Substitutions in a nanobody against a Duganella lipocalin-like protein

A glutamate on one strand of the target, right beside a methionine, offers both its side chain and its backbone for hydrogen bonding to the nanobody's CDR3 loop. The target is a lipocalin-like domain-containing protein from Duganella, possibly a single domain of it. All structures and outcomes here are computed, not measured, with each design judged at its predicted interface.

Target: MRQLKLLLPWLLCATAGHASACAINEQDLLQSWSRSKGGDFEEFKLAREGGVRSFSSFLDHRLEMTGSWTFTKCLLHVANGSNAKLSVDYKVVSLDKGVLTLQDRDSGETSVYKRLR

Starting nanobody: QVKLEESGGGLVQAGGSLRLSCAASERTSSTYSMAWFRQAPGAEREFVAVIRWSSGRTYYADSVKGRFTISRDNAKVTVYLQMNNLKREDTAVYFCAVSRGRLFVSPESGSYYWGQGTQVTVSS

In silico complex, binder last:
């Protein structure tokens, strides 16, 4: 067994694995996000105060849901506040210049949100 | 905007089965949820079952788990509620509901479109 052969595969695996690391900072998610589609206006807010991560969403300015969220390794987990088993996982695909792209992990569908001001 | 039509209600004896249907008037976004709620006379409307349209992931109220099954037909934009081993406490008007939001549907959400309801009556 040669150490050189082991180092080559390990170096390739390390660089490939590191390239898939999440570059998105949780702090940058802490705002309101919106999307207009098909005549509907979708909005949600991610907040963190005193260590509590709260989620709220609206459809056409009416409250749709409140709950909690977590964010780990680009996975945004959203749980219903009345029943945590009612949950959805999103992959945060990108966040750049106030544009947030989410992929629903159940369906694979992507959606694009803009920072709400 | 979306119109919902429930059907399949009726009178059934305890221990019997019914299948409810809810047809949506048009296809909506691929990530909405459809749900069944029920309301007995003099009671508040309560959650029964929900299905996420895109994934088929389901959730049930504890009172119906193991007896009721929610399912869908993507081609018809239709959701079903198979109700087995019916009990007198299952007597209610059953409402189909659809959430317009794509992020998530809460049973307590105010963002549902509602059908008109279909009566289920479980005798004896």
């Amino acid at each position: 067994m040669r150490q050189l052969k082991l180092l080559l595969p390990w170096l390739l695996c390390a660089t490939a694995g590191h390239a898939s690391a999440c570059a998105i900072n949780e702090q940058d998610l802490l705002q309101s996000w919106s999307r207009s589609k098909g005549g509907d206006f979708e909005e949600f807010k991610l907040a963190r105060e005193g260590g509590v991560r709260s989620f709220s969403s609206f459809l056409d300015h009416r409250l749709e849901m409140t709950g909690s969220w977590t964010f780990t390794k680009c996975l945004l987990h959203v749980a219903n506040g009345s029943n945590a088993k009612l949950s959805v996982d999103y992959k945060v695909v990108s966040l750049d210049k106030g544009v947030l792209t989410l992929q629903d992990r159940d369906s694979g569908e992507t959606s694009v949100y803009k920072r709400l001001r | 905007q979306v119109k919902l039509e429930e059907s399949g209600g009726g009178l059934v004896q305890a221990g019997g089965s019914l299948r409810l249907s809810c047809a949506a008037s048009e296809r909506t976004s691929s990530t909405y949820s459809m749900a069944w709620f029920r309301q007995a006379p003099g009671a508040e409307r309560e959650f029964v079952a929900v299905i996420r349209w895109s994934s088929g992931r389901t959730y049930y109220a504890d009172s119906v788990k193991g007896r009721f099954t929610i399912s869908r037909d993507n081609a018809k934009v239709t959701v079903y509620l198979q109700m087995n081993n019916l009990k007198r406490e299952d007597t209610a008007v059953y409402f189909c509901a659809v959430s317009r939001g794509r992020l998530f549907v809460s049973p307590e959400s105010g963002s549902y479109y509602w059908g008109q309801g279909t009566q289920v009556t479980v005798s004896s």

Numbering is sequential along each chain, with no antibody scheme. The glutamate is target Glu64, and its neighbour Met65 forms a nonpolar patch with Leu86 and Val88.

The first step, Phe104Leu in CDR3, is expected to enhance affinity greatly. The phenylalanine lies against target Met65, Asn80, Leu86 and Val88, while the leucine keeps Met65 and picks up Ser87. Elsewhere, the backbone of binder Arg102 gains a hydrogen bond to target Glu42 and CDR1 adds contacts, although binder Arg57 loses its salt bridge to target Asp106. The smaller side chain probably lets the loop settle better. This becomes the working design.

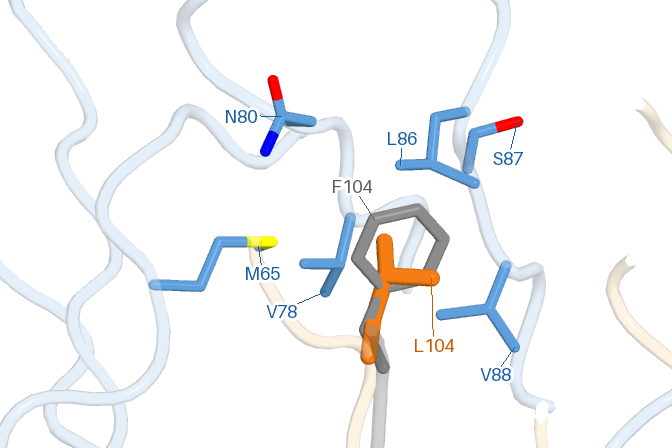
Phe104Leu, with the old side chain gray, the new one orange, and target residues including Met65, Leu86 and Ser87 blue. Here and below, any dashes link polar atoms that lie close in one sampled model; some don't hold up in repeat predictions, and the text doesn't count them.

Ser54His/Val105Met, spanning CDR2 and CDR3, is expected to reduce affinity sharply and is dropped. The histidine meets target Ser107 just as the serine does, and the methionine reaches target Leu86. But the newly gained CDR1 contacts and the backbone bond to target Glu42 disappear, suggesting that the added bulk unsettles the fit.

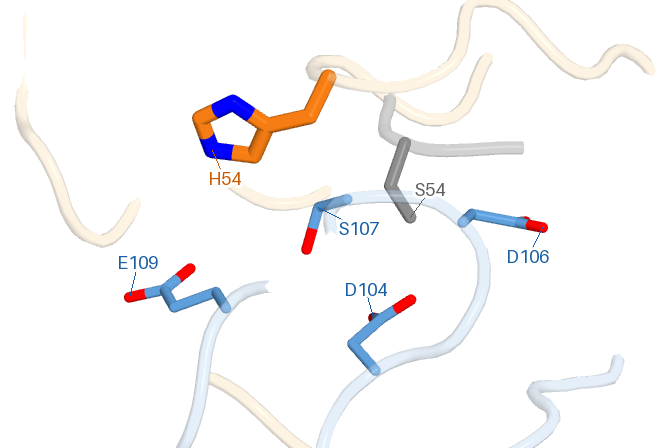
Ser54His beside target Asp104, Asp106, Ser107 and Glu109.

With Arg102Tyr/Ser106Asp in CDR3, the expectation is enhanced affinity. The arginine forms a salt bridge with target Glu109 but also sits near the positive target Arg35. Tyrosine escapes that repulsion at the cost of the bridge, rests against target Lys37 and keeps the backbone bond to Glu42. The aspartate preserves the serine's backbone pairing with target Glu64 and its contact with Met65, but loses the hydrogen bond to Asn80. Charge relief is a plausible explanation, though neither substitution is tested alone. Both enter the working design.

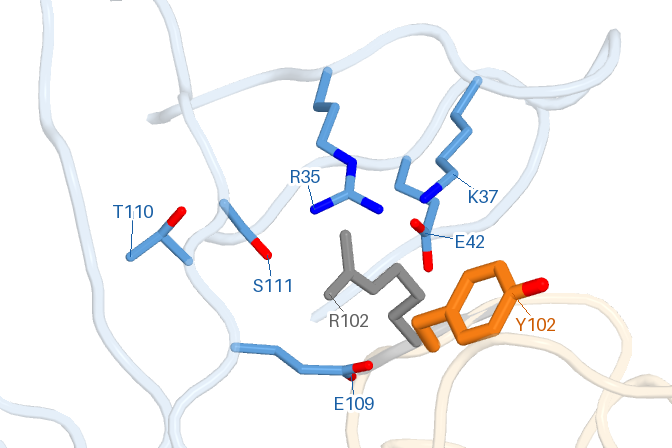
Arg102Tyr among target Arg35, Lys37, Glu42 and Glu109.

Val105Ile/Ser111Tyr, also in CDR3, is expected to reduce affinity greatly and is set aside. The valine only grazes the target, whereas the serine hydrogen bonds to target Arg62 and Glu64. The variant cannot be placed reliably, so blaming the loss of that small hydroxyl side chain is an inference.

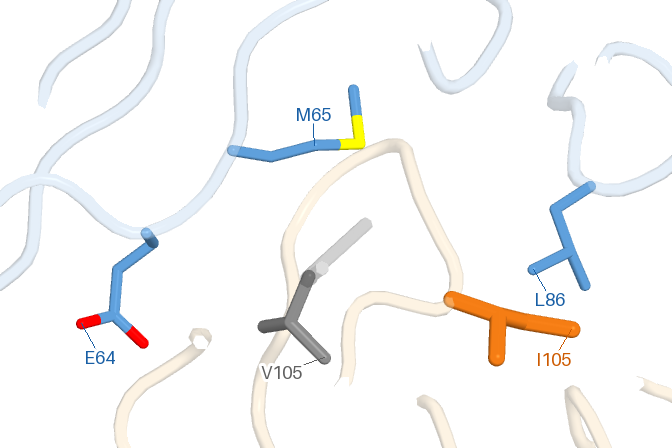
Val105Ile, laid onto the earlier design's pose, near target Glu64, Met65 and Leu86.

For the CDR3 pair Ser111Met/Tyr113Arg, a large reduction in affinity is expected, and the working design stands. Binder Tyr113 has no consistent target partner, while methionine cannot reproduce the serine's side-chain hydrogen bonds. No dependable pose emerges, and suspicion again falls on binder position 111.

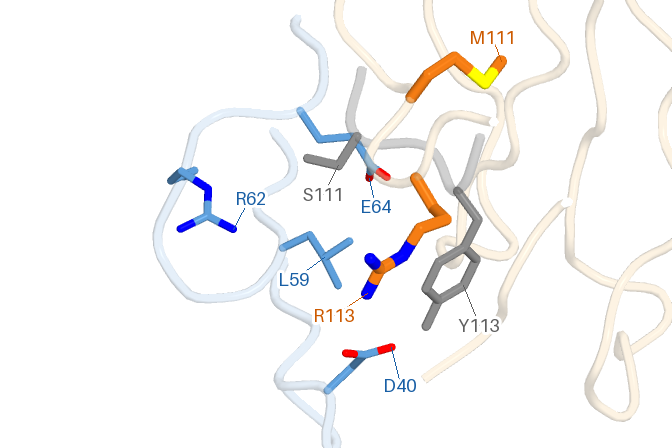
Ser111Met/Tyr113Arg with target Asp40, Leu59, Arg62 and Glu64.

Ser30Ile/Gly110Ile, in CDR1 and CDR3, is expected to reduce affinity severely and is not kept. The serine's backbone bonds to target Glu109, and the glycine skims target Arg62 and Glu64. Branched side chains might crowd these spots or strain the loops, but the modelled complex is too uncertain to tell.

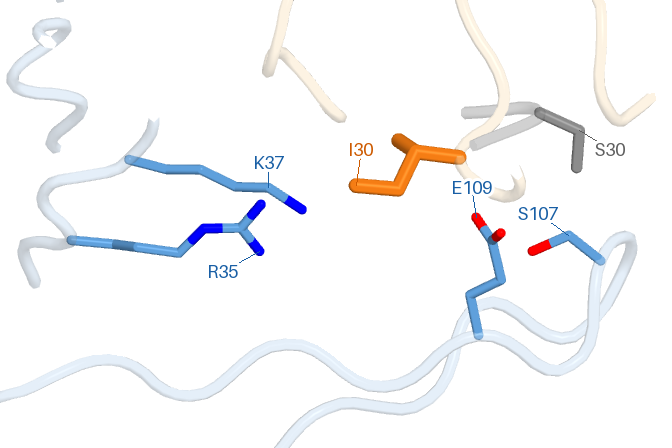
Ser30Ile, laid onto the earlier design's pose, near target Arg35, Lys37, Ser107 and Glu109.

Next, Ser109Asn/Ser111Tyr in CDR3 brings a steep fall in expected affinity and is discarded. Binder Ser109 holds target Arg62 through its backbone, so both substitutions disturb the stretch facing target Arg62 and Glu64. The variant has no trustworthy pose from which to read new contacts.

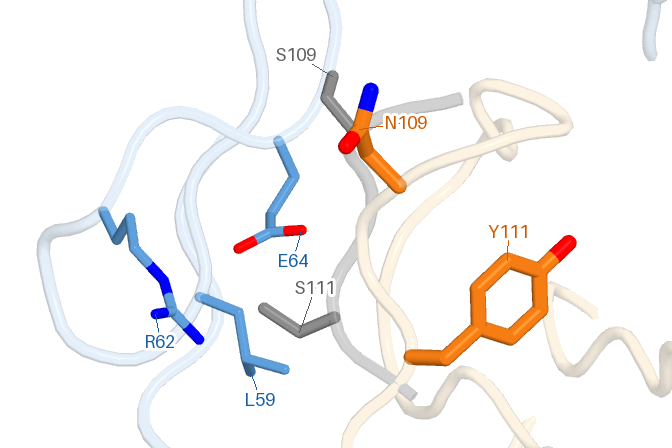
Ser109Asn/Ser111Tyr beside target Leu59, Arg62 and Glu64.

Ser111Trp alone is expected to reduce affinity greatly, so the serine stays. Here a single substitution is enough to leave the nanobody without a convincing placement. The likely reading is that the space by target Arg62 and Glu64 suits a small hydrogen-bonding group and cannot take a bulky one, which also fits the tyrosine and methionine variants.

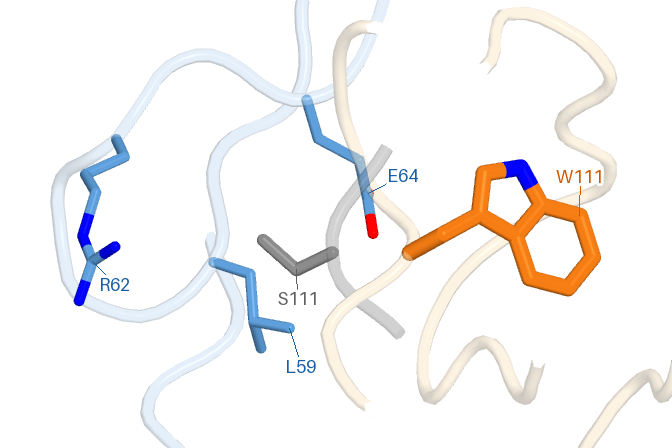
Ser111Trp with target Leu59, Arg62 and Glu64.

Ser30Pro/Asp106Glu, in CDR1 and CDR3, is expected to cost a great deal of affinity and is left behind. Proline, which has no backbone amide hydrogen, still touches target Glu109 but no longer bonds to it. The longer glutamate reaches target Asn83 while giving up the backbone pairing with Glu64 and the contact with Met65. Binder Leu103 also loses its hold on target Glu42. The new bond seems a poor exchange for these backbone interactions.

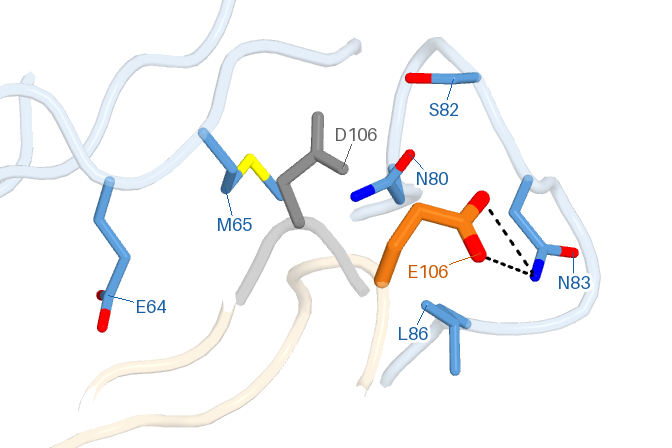
Binder Asp106Glu near target Glu64, Met65, Asn80 and Asn83.

Ser30Tyr/Tyr59Gln, in CDR1 and CDR2, is expected to reduce affinity sharply and is also dropped. The nanobody adopts a different pose, with the new tyrosine on target Met65, Asn80 and Leu86, the area CDR3 otherwise covers. The glutamine loses the old contact with target Asn83 and finds no steady replacement. The new packing thus appears to reflect a less favorable arrangement overall.

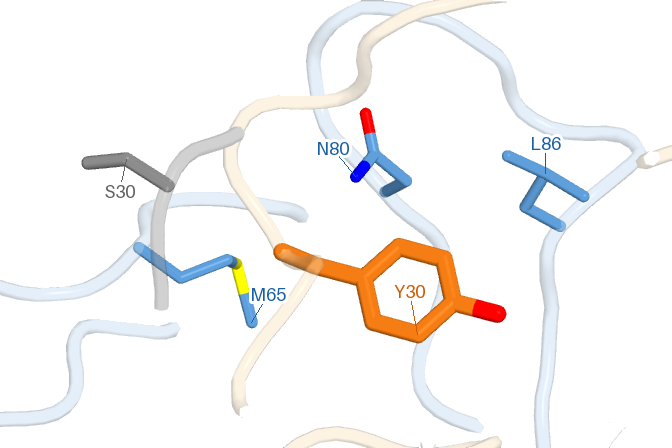
Ser30Tyr, with the old binder laid onto the new pose, beside target Met65, Asn80 and Leu86.

Ser29Gly/Arg52Val, in the same loops, is expected to enhance affinity, and both substitutions join the working design. Glycine gives up a hydrogen bond to target Glu109. Valine gives up the arginine's salt bridge to target Asp104 and only brushes Leu86, Ser87 and Val88, while binder Val50 now rests on target Leu86. Removing a long side chain may let the nonpolar surfaces approach, but the contacts do not fully explain the gain.

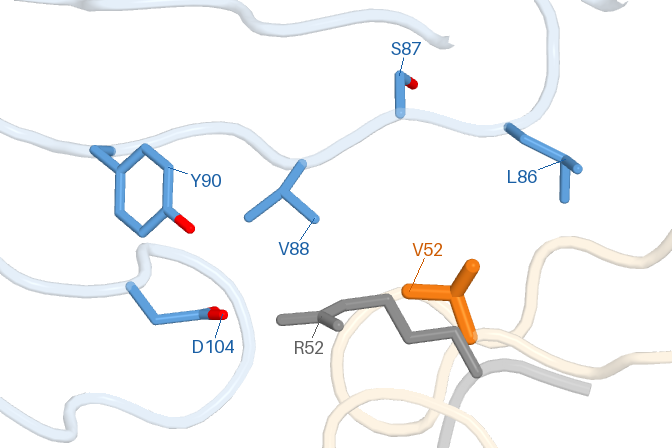
Arg52Val facing target Leu86, Ser87, Val88 and Asp104.

A large reduction in affinity is expected from Arg57Ser/Leu103Asp, in CDR2 and CDR3, so neither is kept. The serine loses the arginine's hydrogen bond to target Ser87. The leucine lies against target Glu42 and Phe44, whereas aspartate puts a negative charge near target Asp104. The pose shifts, and backbone bonds to target Glu42 and Glu64 are lost. Charge at a hydrophobic position is a likely contributor.

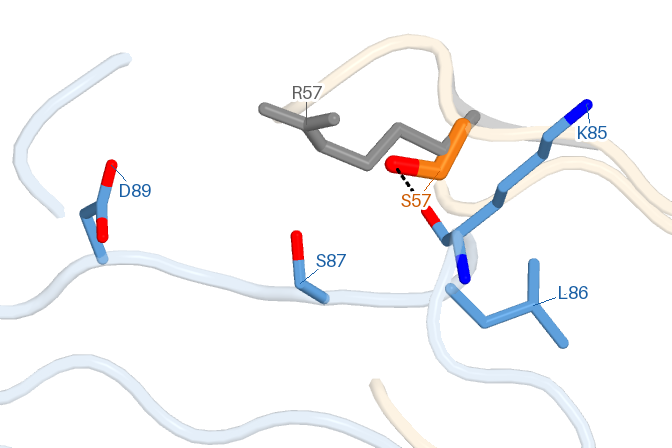
Arg57Ser near target Lys85, Leu86, Ser87 and Asp89.

Tyr59Asn in CDR2 is expected to leave affinity about the same. Asparagine keeps the contacts with target Asn83 and Leu86 and adds a hydrogen bond to the former, so the aromatic ring appears dispensable. With no clear gain, the working design retains tyrosine.

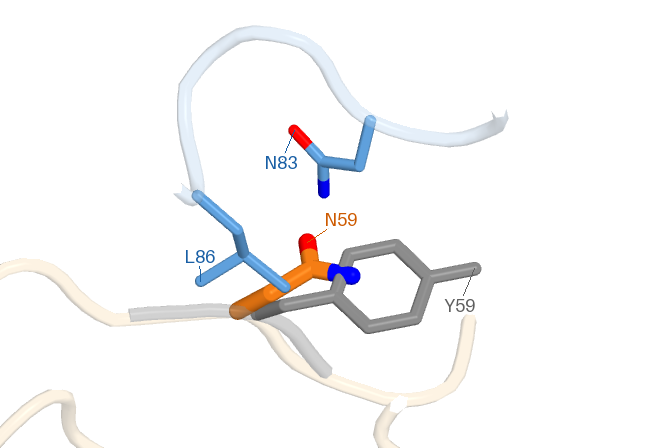
Tyr59Asn against target Asn83 and Leu86.

In CDR3, Tyr102Glu/Ser111Phe is expected to reduce affinity greatly and is passed over. No reliable pose is found. Glutamate could be repelled by target Glu42 and Glu109, but phenylalanine again puts bulk at binder position 111, so this step says little about position 102 itself.

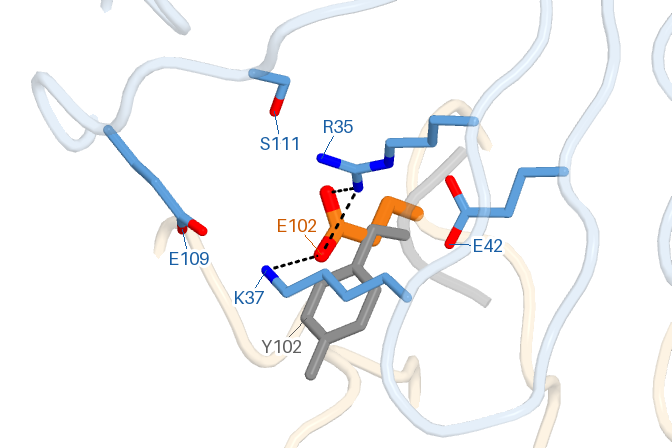
Tyr102Glu among target Arg35, Lys37, Glu42 and Glu109.

Expected affinity drops steeply with the CDR3 pair Leu103Phe/Tyr113Leu, leaving the working design unchanged. Phenylalanine nestles among target Phe44, Phe55, Tyr90 and Tyr113, but lacks the original leucine's backbone bond to target Glu42. Binder position 113 loses a glancing contact with target Asp40. Aromatic packing may not repay the lost bond, or the replaced tyrosine may help support the loop.

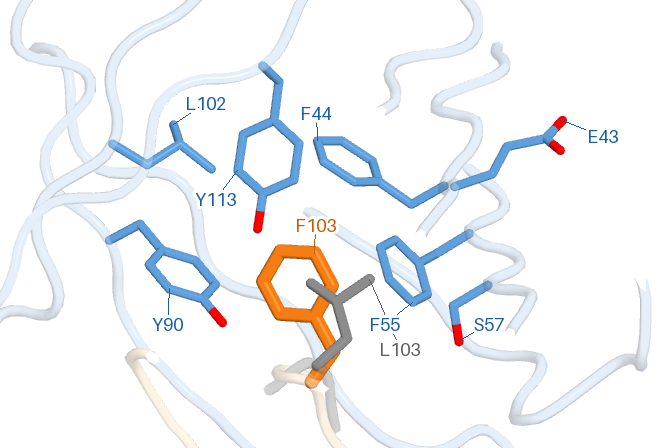
Leu103Phe among target Phe44, Phe55, Tyr90 and Tyr113.

Gly101Tyr in CDR3 is expected to reduce affinity strongly, and glycine stays. Where glycine scarcely meets the target, tyrosine spreads across target Glu42, Ser57, Phe58, Leu59 and Glu64 and bonds to the backbone of Glu43. Meanwhile, hydrogen bonds from binder Ser30 to target Glu109 and from binder Ser109 to target Arg62 are lost. The ring probably acts as a wedge, gaining local contact at the expense of the wider fit.

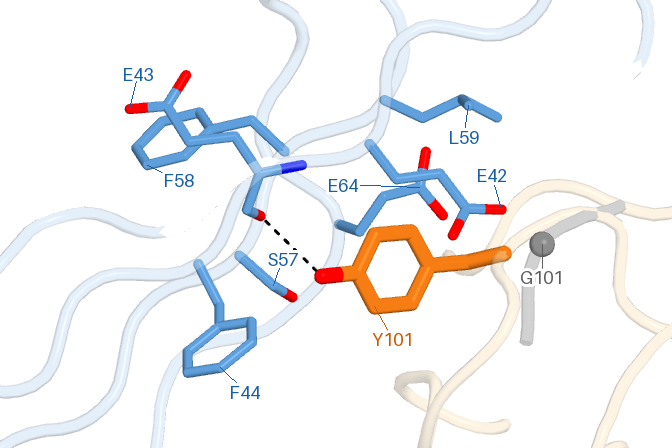
Gly101Tyr with target Glu42, Glu43, Ser57, Leu59 and Glu64.

The best design overall carries Ser29Gly/Arg52Val/Arg102Tyr/Phe104Leu/Ser106Asp. Its interface is confidently modelled, and its expected affinity is greatly enhanced over the start.

Final nanobody: QVKLEESGGGLVQAGGSLRLSCAASERTGSTYSMAWFRQAPGAEREFVAVIVWSSGRTYYADSVKGRFTISRDNAKVTVYLQMNNLKREDTAVYFCAVSRGYLLVDPESGSYYWGQGTQVTVSS

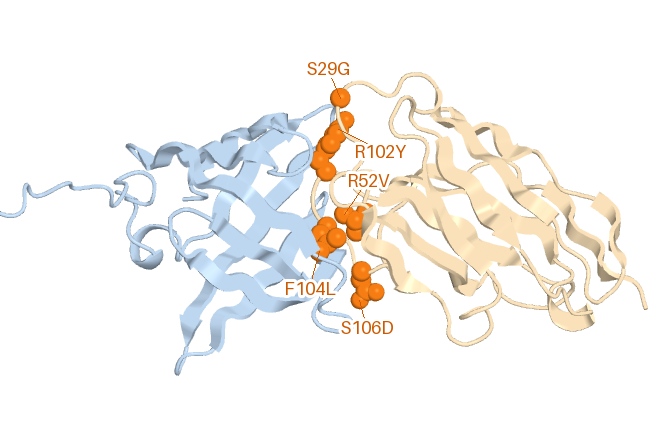
The whole final complex, with the target pale blue, the binder pale orange and the side chains that differ from the start as orange spheres.

For this target, the predictions favor a CDR3 held by backbone hydrogen bonds: binder positions 102 and 103 to target Glu42, 106 to target Glu64, and 109 to target Arg62. They favor leucine at binder position 104 against target Met65, a small hydroxyl at 111 beside target Arg62 and Glu64, and glycine over tyrosine at 101. With less certainty, because the substitutions come in pairs, they favor leucine at binder position 103 against target Phe44, a neutral aromatic at 102 by target Lys37, a short polar residue at 106, serine at 30 by target Glu109, and smaller residues at 29 and 52. Binder position 59 accepts tyrosine or asparagine. The predictions argue against bulk at binder positions 101 and 111, probably against negative charge at 103, and against extra side-chain contact that comes at the cost of the backbone bonds.